# Side-chain replacements in a minibinder against a RusA family endodeoxyribonuclease

The target was a RusA family crossover junction endodeoxyribonuclease from Scytonemataceae.

Target sequence: MLEFWIEGRAIGKARPRFGRNGVVHTARGYGAWKSDAVLQLIRLNLPEAPKPARIECYFVNFASSDVDNLVGAVLDALVQGGVLGNDSSSYITAASGTFARTKGKRGEEKPIGVLVRILPAQIEYIDLDLKAFAA

Starting binder sequence: MSFLEEIEEVFAFYQRRMRRAPAKDREERRYLRRDFRNALSQVGAEIIRRARREGLPPREIRALRRERRAELRRFARAA

Co-folded model of the target and the binder:
């Protein structure tokens, strides 16, 4: 299991919007957040994730509109930071995001960032009976 | 570690990743190199922004900018 902390308020990659001259823009601040996150990951010198793997993201002490956009932003940073290979879509079996808070003493500054857990995973097999869903 | 050394370390990190990257054809390798170069550019710029926030003198900021440009050119020339 890999477990590590990315300091700072994550910013999700919003839906692309056309700017002037048809240029597609990402959400404001996404690029700066990602560059900083990648630098943090490089400095942690983490091993590459196991194959296959499951990824859990905990967004600690901040709120955001779209948890799925935040998970996507973390995955992008993990690829650029070398924790995930460029072929990560072929071996990541699940990725999840959870908003979380810490309990602390009054007046104490609370940490803001993303706790990431990367766990070995196995291919899940399910018994599927599509007739069970027929009206 | 100095900011200059950090820029050099980050570029070495992406150079190693480029060398190790499996690529099945020239087009896939070209896309990967472009992505890594974009990441290098952005992370290098972040190191310089940190140096500014920490109050490094303008002469030192200019030196960091020159090093970032030189390393980006070196990365673009590598096979």
């Amino acid at each position: 299991m890999l477990e590590f902390w990315i300091e700072g308020r994550a910013i999700g990659k919003a839906r692309p919007r056309f700017g002037r001259n048809g240029v597609v823009h990402t959400a404001r601040g996404y690029g700066a957040w990602k560059s900083d996150a990648v630098l943090q990951l490089i400095r942690l010198n983490l091993p590459e994730a196991p194959k296959p793997a499951r990824i859990e993201c905990y967004f600690v002490n901040f709120a955001s509109s779209d948890v799925d956009n935040l998970v996507g932003a973390v995955l992008d940073a993990l690829v650029q930071g070398g924790v995930l290979g460029n072929d990560s879509s072929s071996y990541i079996t699940a990725a999840s995001g959870t908003f979380a808070r810490t309990k602390g003493k009054r007046g104490e500054e609370k940490p803001i960032g993303v706790l990431v857990r990367i766990l070995p995973a196995q291919i899940e097999y399910i018994d599927l009976d599509l007739k069970a869903f027929a009206a | 570690m100095s900011f200059l050394e950090e820029i050099e370390e980050v570029f070495a990190f992406y150079q190693r990743r480029m060398r190790r990257a499996p690529a099945k054809d020239r087009e896939e390798r070209r896309y990967l190199r472009r992505d890594f170069r974009n990441a290098l550019s952005q992370v290098g710029a972040e190191i310089i922004r940190r140096a500014r926030r920490e109050g490094l003198p303008p002469r030192e900021i200019r030196a960091l900018r020159r090093e970032r440009r030189a390393e980006l050119r070196r990365f673009a020339r590598a096979a």

All structures and effects on binding were computed, and none was tested experimentally.

## 1. F13I, F36Y and A39P

Computed against the starting design, which served as the first template, F13I, F36Y and A39P were strongly negative for binding. Binder Phe13 had rested against target Ile42 and Gly81, Ala39 had met Gln80, and Phe36 had grazed Asn86. The candidate could not be placed reliably. Losing the ring at position 13 or disrupting helix 2 with proline could have been responsible.

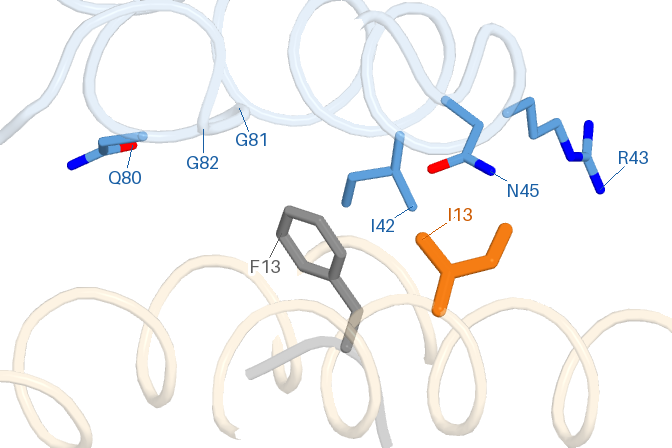
F13I near target Ile42, Gln80 and Gly81, with the old side chain gray, the new one orange and target residues blue. Only one of the repeated predictions is pictured each time, with dashes for its possible hydrogen bonds; only those that persist from model to model count as bonds in the text.

## 2. E6K, V43T and R50K

With E6K, V43T and R50K, predicted binding was much weaker than the template's, and no dependable pose emerged. Binder Glu6 and Arg50 had formed salt bridges with target Arg43 and Asp36, respectively, while Val43 lay against Val38 and Leu39. Charge reversal beside Arg43 and a hydroxyl on that hydrophobic patch were both plausible costs.

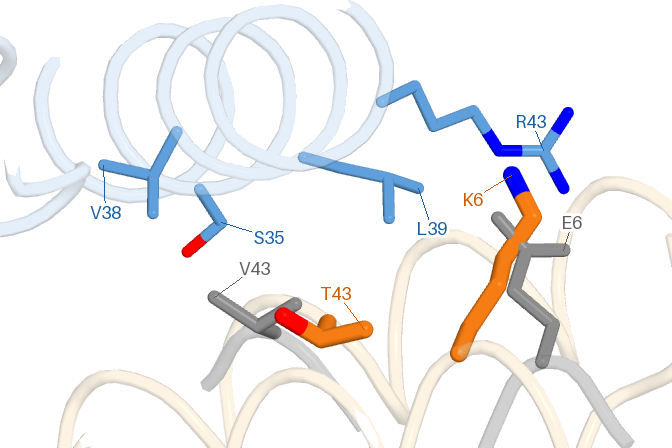
V43T and E6K, overlaid on the template's pose, with target Ser35, Val38, Leu39 and Arg43.

## 3. Y14Q, A39E and R49Y

As a result of Y14Q, A39E and R49Y, much predicted affinity was lost. Binder Tyr14 had contacted target Ile42 and hydrogen-bonded to the Gln80 backbone, Ala39 had adjoined Gln80, and Arg49 had only brushed Ala32. The new arrangement was uncertain, but glutamine may have covered Ile42 poorly, and glutamate may have crowded Gln80.

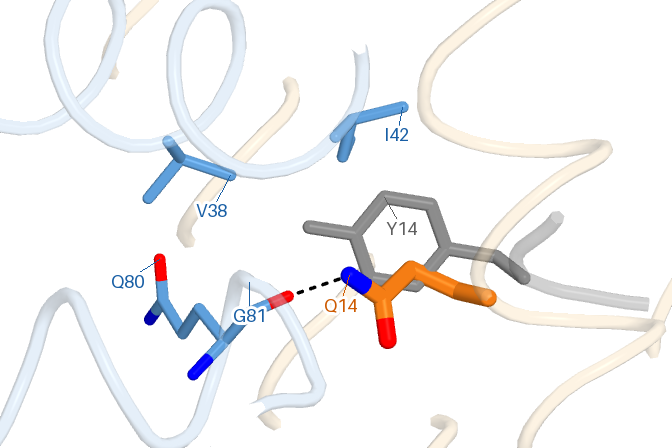
Y14Q with target Val38, Ile42, Gln80 and Gly81.

## 4. R17H, E46N and R50K

Modeled binding moved sharply downward after R17H, E46N and R50K, leaving no credible pose. Binder Arg17 had hydrogen-bonded to the backbone of target Val79 and Gln80, which the shorter histidine might not reach. Any relief from removing binder Glu46, near the like-charged target Asp36, was apparently outweighed, and lysine may have reproduced Arg50's salt bridge imperfectly.

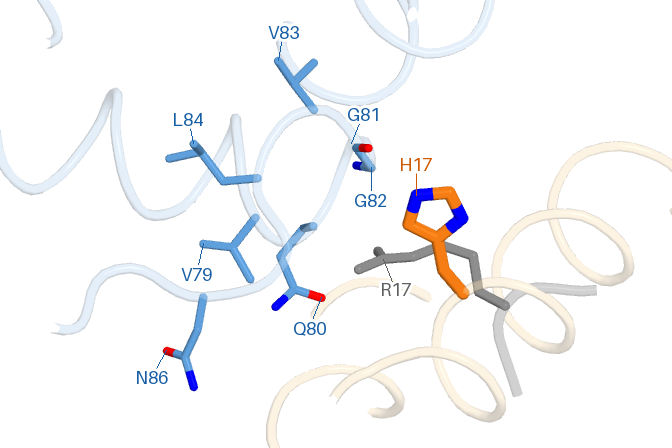
R17H beside the target segment from Val79 to Leu84, and Asn86.

## 5. V10M, Q42K and I47V

The computed effect of V10M, Q42K and I47V was strongly unfavorable, and the binding geometry was unresolved. Binder Val10 and Ile47 had contacted target Ile42 and Leu39, respectively, so resizing them may have spoiled the fit. Binder Gln42 had lightly touched target Lys34, which could repel an incoming lysine.

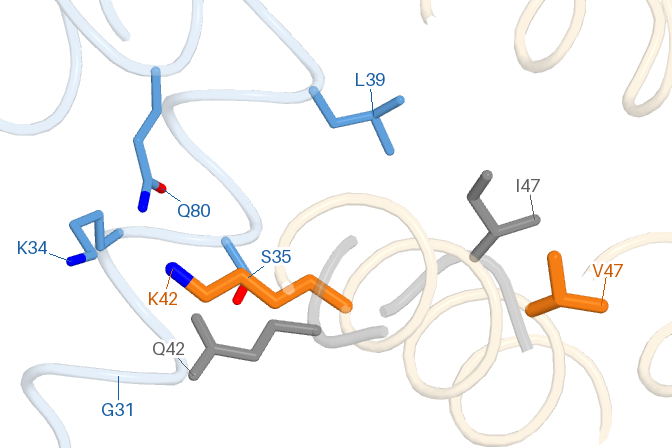
Q42K and I47V, overlaid on the template's pose, near target Lys34, Ser35 and Leu39.

## 6. Y14K, R17L and Q42K

The candidate carrying Y14K, R17L and Q42K was predicted to bind far more weakly than the template and had no trustworthy placement. It replaced both binder side chains that had hydrogen-bonded to the target backbone at Val79 and Gln80. Leucine's side chain cannot make such bonds, and binder Lys42 again risked repulsion from target Lys34.

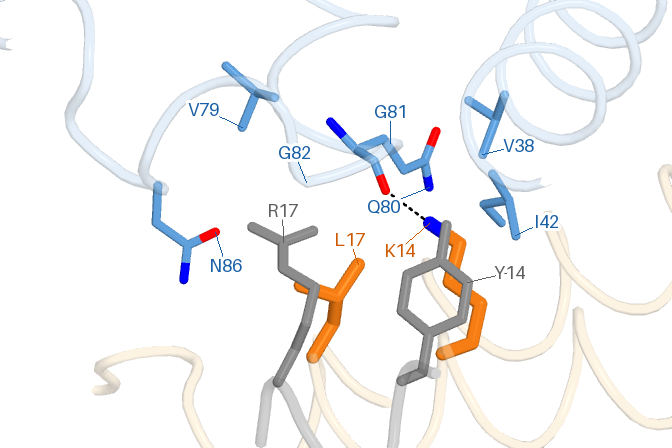
R17L and Y14K with target Ile42, Val79, Gln80 and Gly82.

## 7. E46Y and R68I

Through E46Y and R68I, considerable predicted affinity was gained, and this candidate became the template. Binder Glu46 had lain against target Ser35 and the similarly charged Asp36. Tyr46 retained both contacts, extended to Ala32 and Leu39, and hydrogen-bonded to Asp36. Exchanging repulsion for a broad ring contact probably drove the gain, since binder position 68 had no persistent target contact, although neither replacement was tested alone. The gain came despite binder Arg50 losing its bridge to Asp36 and Val43 its contact with Val38.

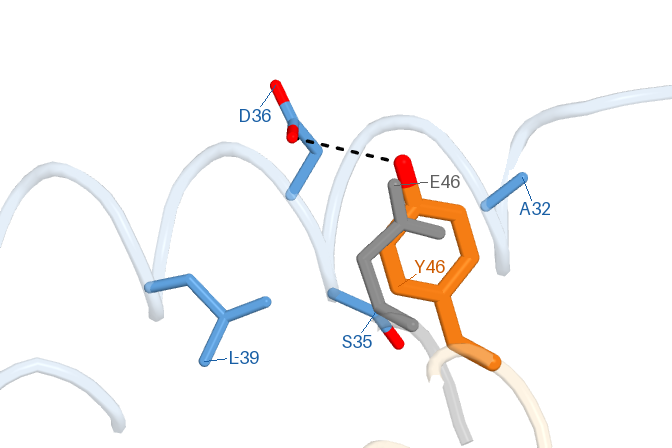
E46Y with target Ala32, Ser35, Asp36 and Leu39.

## 8. M18L, Y31R and Q42E

According to the model, M18L, Y31R and Q42E moved binding upward, and all were carried forward. Binder Glu42 formed a salt bridge with target Lys34, where glutamine had made only glancing contact. Charge pairing was the likeliest explanation, as binder positions 18 and 31 did not consistently engage the target before or after.

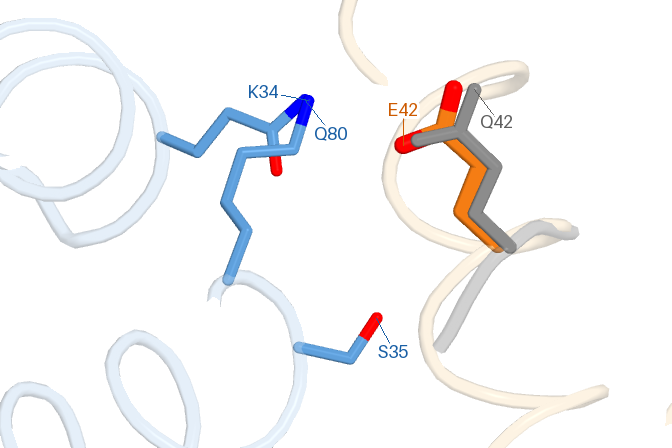
Q42E with target Lys34, Ser35 and Gln80.

## 9. E9Q, V10L and Y14T

Computed against the updated template, E9Q, V10L and Y14T were highly detrimental, yielding no reliable complex. Glutamine could not preserve binder Glu9's salt bridge with target Arg43, and threonine was probably too short to replace Tyr14's bond to the Gln80 backbone. Leucine may also have fitted target Ile42 less well than binder Val10 had.

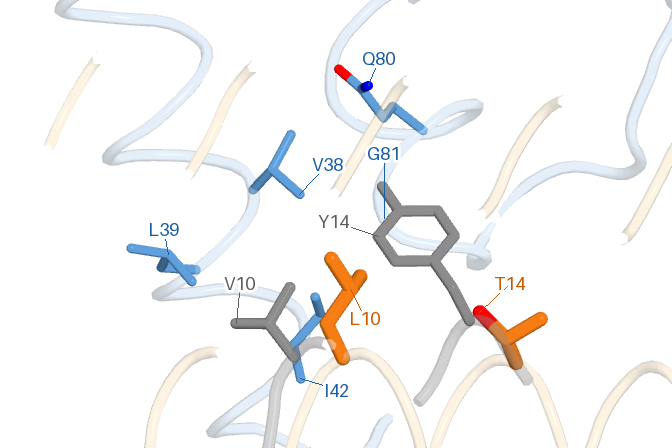
Y14T and V10L with target Val38, Leu39, Ile42 and Gln80.

## 10. E9N, R17Y and V43G

Expected binding with E9N, R17Y and V43G was much weaker, and the pose was indeterminate. Binder Glu9 had paired with target Arg43, Arg17 had hydrogen-bonded to Val79, Gln80 and Asn86, and Val43 had covered Leu39. Any of these could have mattered, as could glycine's tendency to destabilize helices.

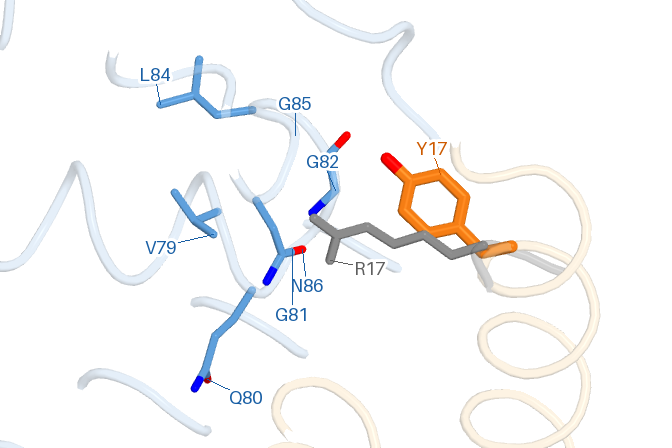
R17Y, overlaid on the template's pose, near target Val79, Gln80, Gly82 and Asn86.

## 11. D35E, V43I and R49Q

D35E, V43I and R49Q brought a gain in predicted affinity and defined the next template. Binder Ile43 reached target Ser35 and Val38 as well as Leu39, while Glu35 turned a marginal contact with target Asn86 into a hydrogen bond. Binder position 49 still only skimmed Ala32. Either enlarged side chain could have supplied the benefit.

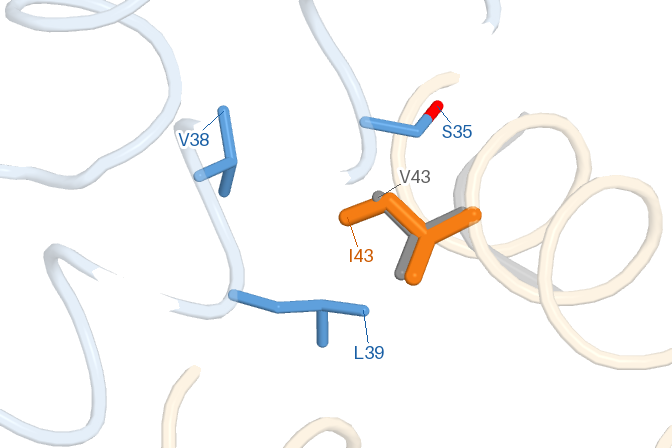
V43I with target Ser35, Val38 and Leu39.

## 12. E27G and I43S

After E27G and I43S, modeled binding fell steeply. Binder Ser43 kept only a faint contact with target Val38 in place of isoleucine's broad coverage, and binder Glu6 left Leu39. Lost hydrophobic packing was the probable cause, although glycine at position 27, which had no lasting target contact, might have loosened helix 2.

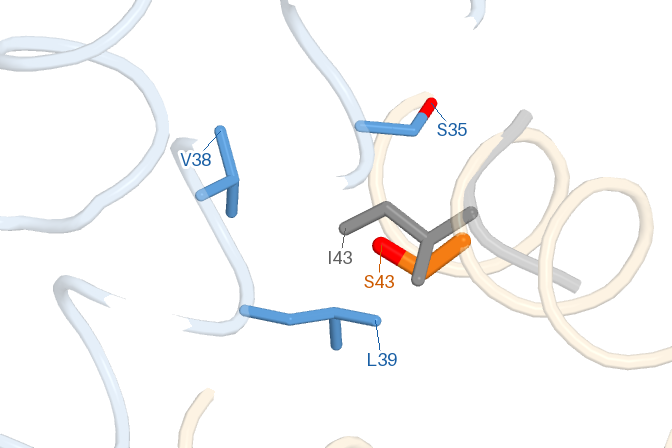
I43S with target Ser35, Val38 and Leu39.

## 13. E35T, N38T and A63Q

E35T, N38T and A63Q were computed to be positive for binding and entered the template. Their own contacts did not explain this: binder Thr35 gave up the bond to target Asn86 and merely grazed Val79 and Gln80, while positions 38 and 63 had no stable partners.

The pose shifted, however, adding possibly helpful packing of binder Glu9, Phe13 and Tyr14 against target Arg43, Gly82 and Ile42, respectively. Binder Glu6 left Leu39, and Arg17 exchanged its backbone partners Val79 and Gln80 for Leu46 and Gly82.

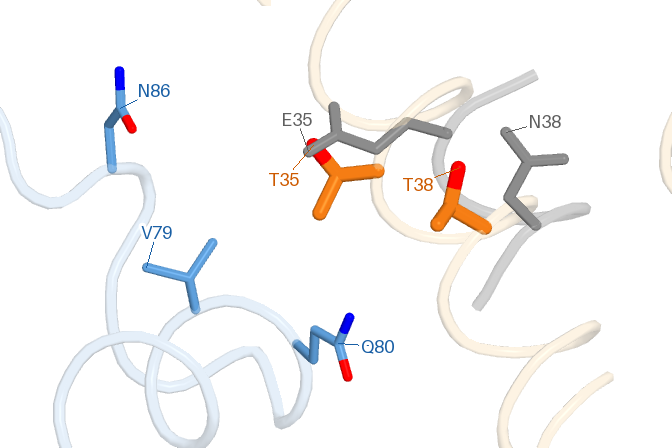
E35T and N38T with target Val79, Gln80 and Asn86.

## 14. E6M and F13N

With E6M and F13N, predicted binding was far weaker than the template's, and no convincing pose remained. Methionine removed the charge that had paired binder Glu6 with target Arg43. The small, polar asparagine was probably a poor substitute for Phe13's ring across target Ile42, Gly81 and Gly82.

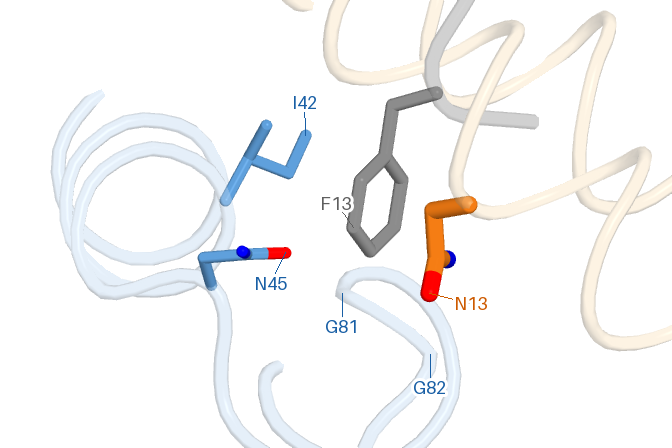
F13N with target Ile42, Asn45, Gly81 and Gly82.

## 15. E28D, L32K and E42K

Predicted affinity was lost through E28D, L32K and E42K. Binder Lys42 forfeited the salt bridge to target Lys34 and a hydrogen bond to Gln80, and the shorter Asp28 lost a hydrogen bond to Tyr91. Binder position 32 stayed peripheral. The pose shifted, trading several helix 1 contacts for others that apparently did not offset these losses.

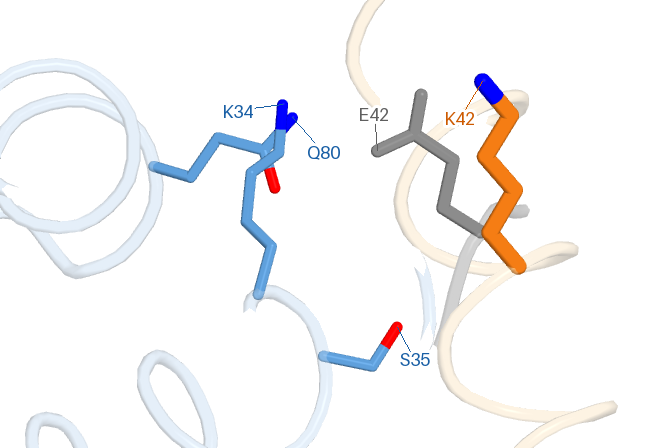
E42K with target Lys34, Ser35 and Gln80.

## 16. E6Q, F13L and R17M

In the model, binding dropped greatly after E6Q, F13L and R17M. The binder moved, and none of the new side chains held a consistent contact. Gone were Glu6's bridge to target Arg43, Phe13's coverage of Ile42 and Arg17's backbone bonds, suggesting that these residues had jointly anchored helix 1.

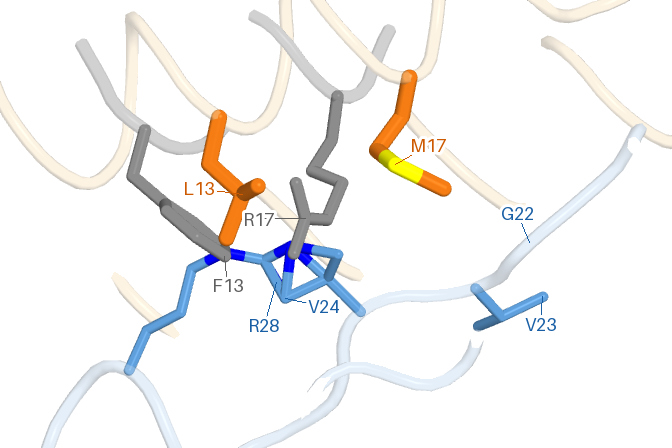
F13L and R17M, with the template overlaid on the new pose, near target Gly22, Val23, Val24 and Arg28.

## The resulting design and the target's preferences

Candidate 13 was the best overall, with a confidently modeled interface and far better predicted binding than the start. It carried M18L, Y31R, D35T, N38T, Q42E, V43I, E46Y, R49Q, A63Q and R68I.

Final sequence: MSFLEEIEEVFAFYQRRLRRAPAKDREERRRLRRTFRTALSEIGAYIIQRARREGLPPREIRQLRREIRAELRRFARAA

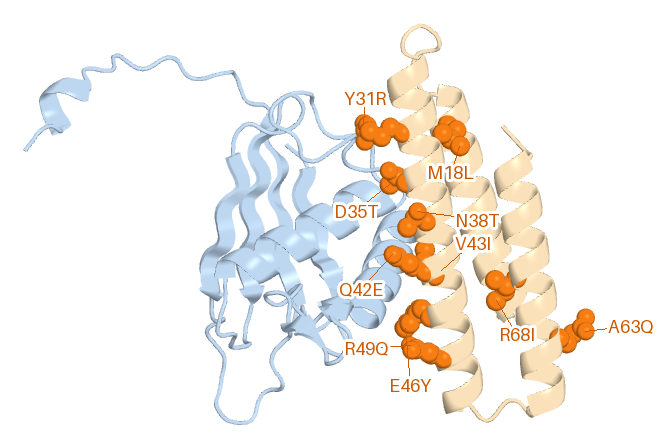
The final complex, with the target pale blue, the binder pale orange and side chains differing from the start as orange spheres.

On binder helix 2, the predictions favored tyrosine at 46, spanning target Ala32, Ser35, Asp36 and Leu39, a hydrophobic isoleucine at 43 over Val38 and Leu39, and glutamate at 42 opposite Lys34. The small binder Ala39 fitted against target Gln80, while Glu28 and Arg31 hydrogen-bonded to Tyr91 and the Gly85 backbone, respectively.

On helix 1, they favored retaining acidic residues at 6 and 9 beside target Arg43, a compact Val10 and aromatic Phe13 and Tyr14 around target Ile42, and the long hydrogen-bond donor Arg17 against the target backbone.

They disfavored candidates with lysine facing target Lys34 or Arg43, glycine or polar residues at binder position 43, proline or glutamate at 39, or replacements of Phe13, Tyr14 or Arg17. Because replacements always came in groups, each positional preference remained an inference.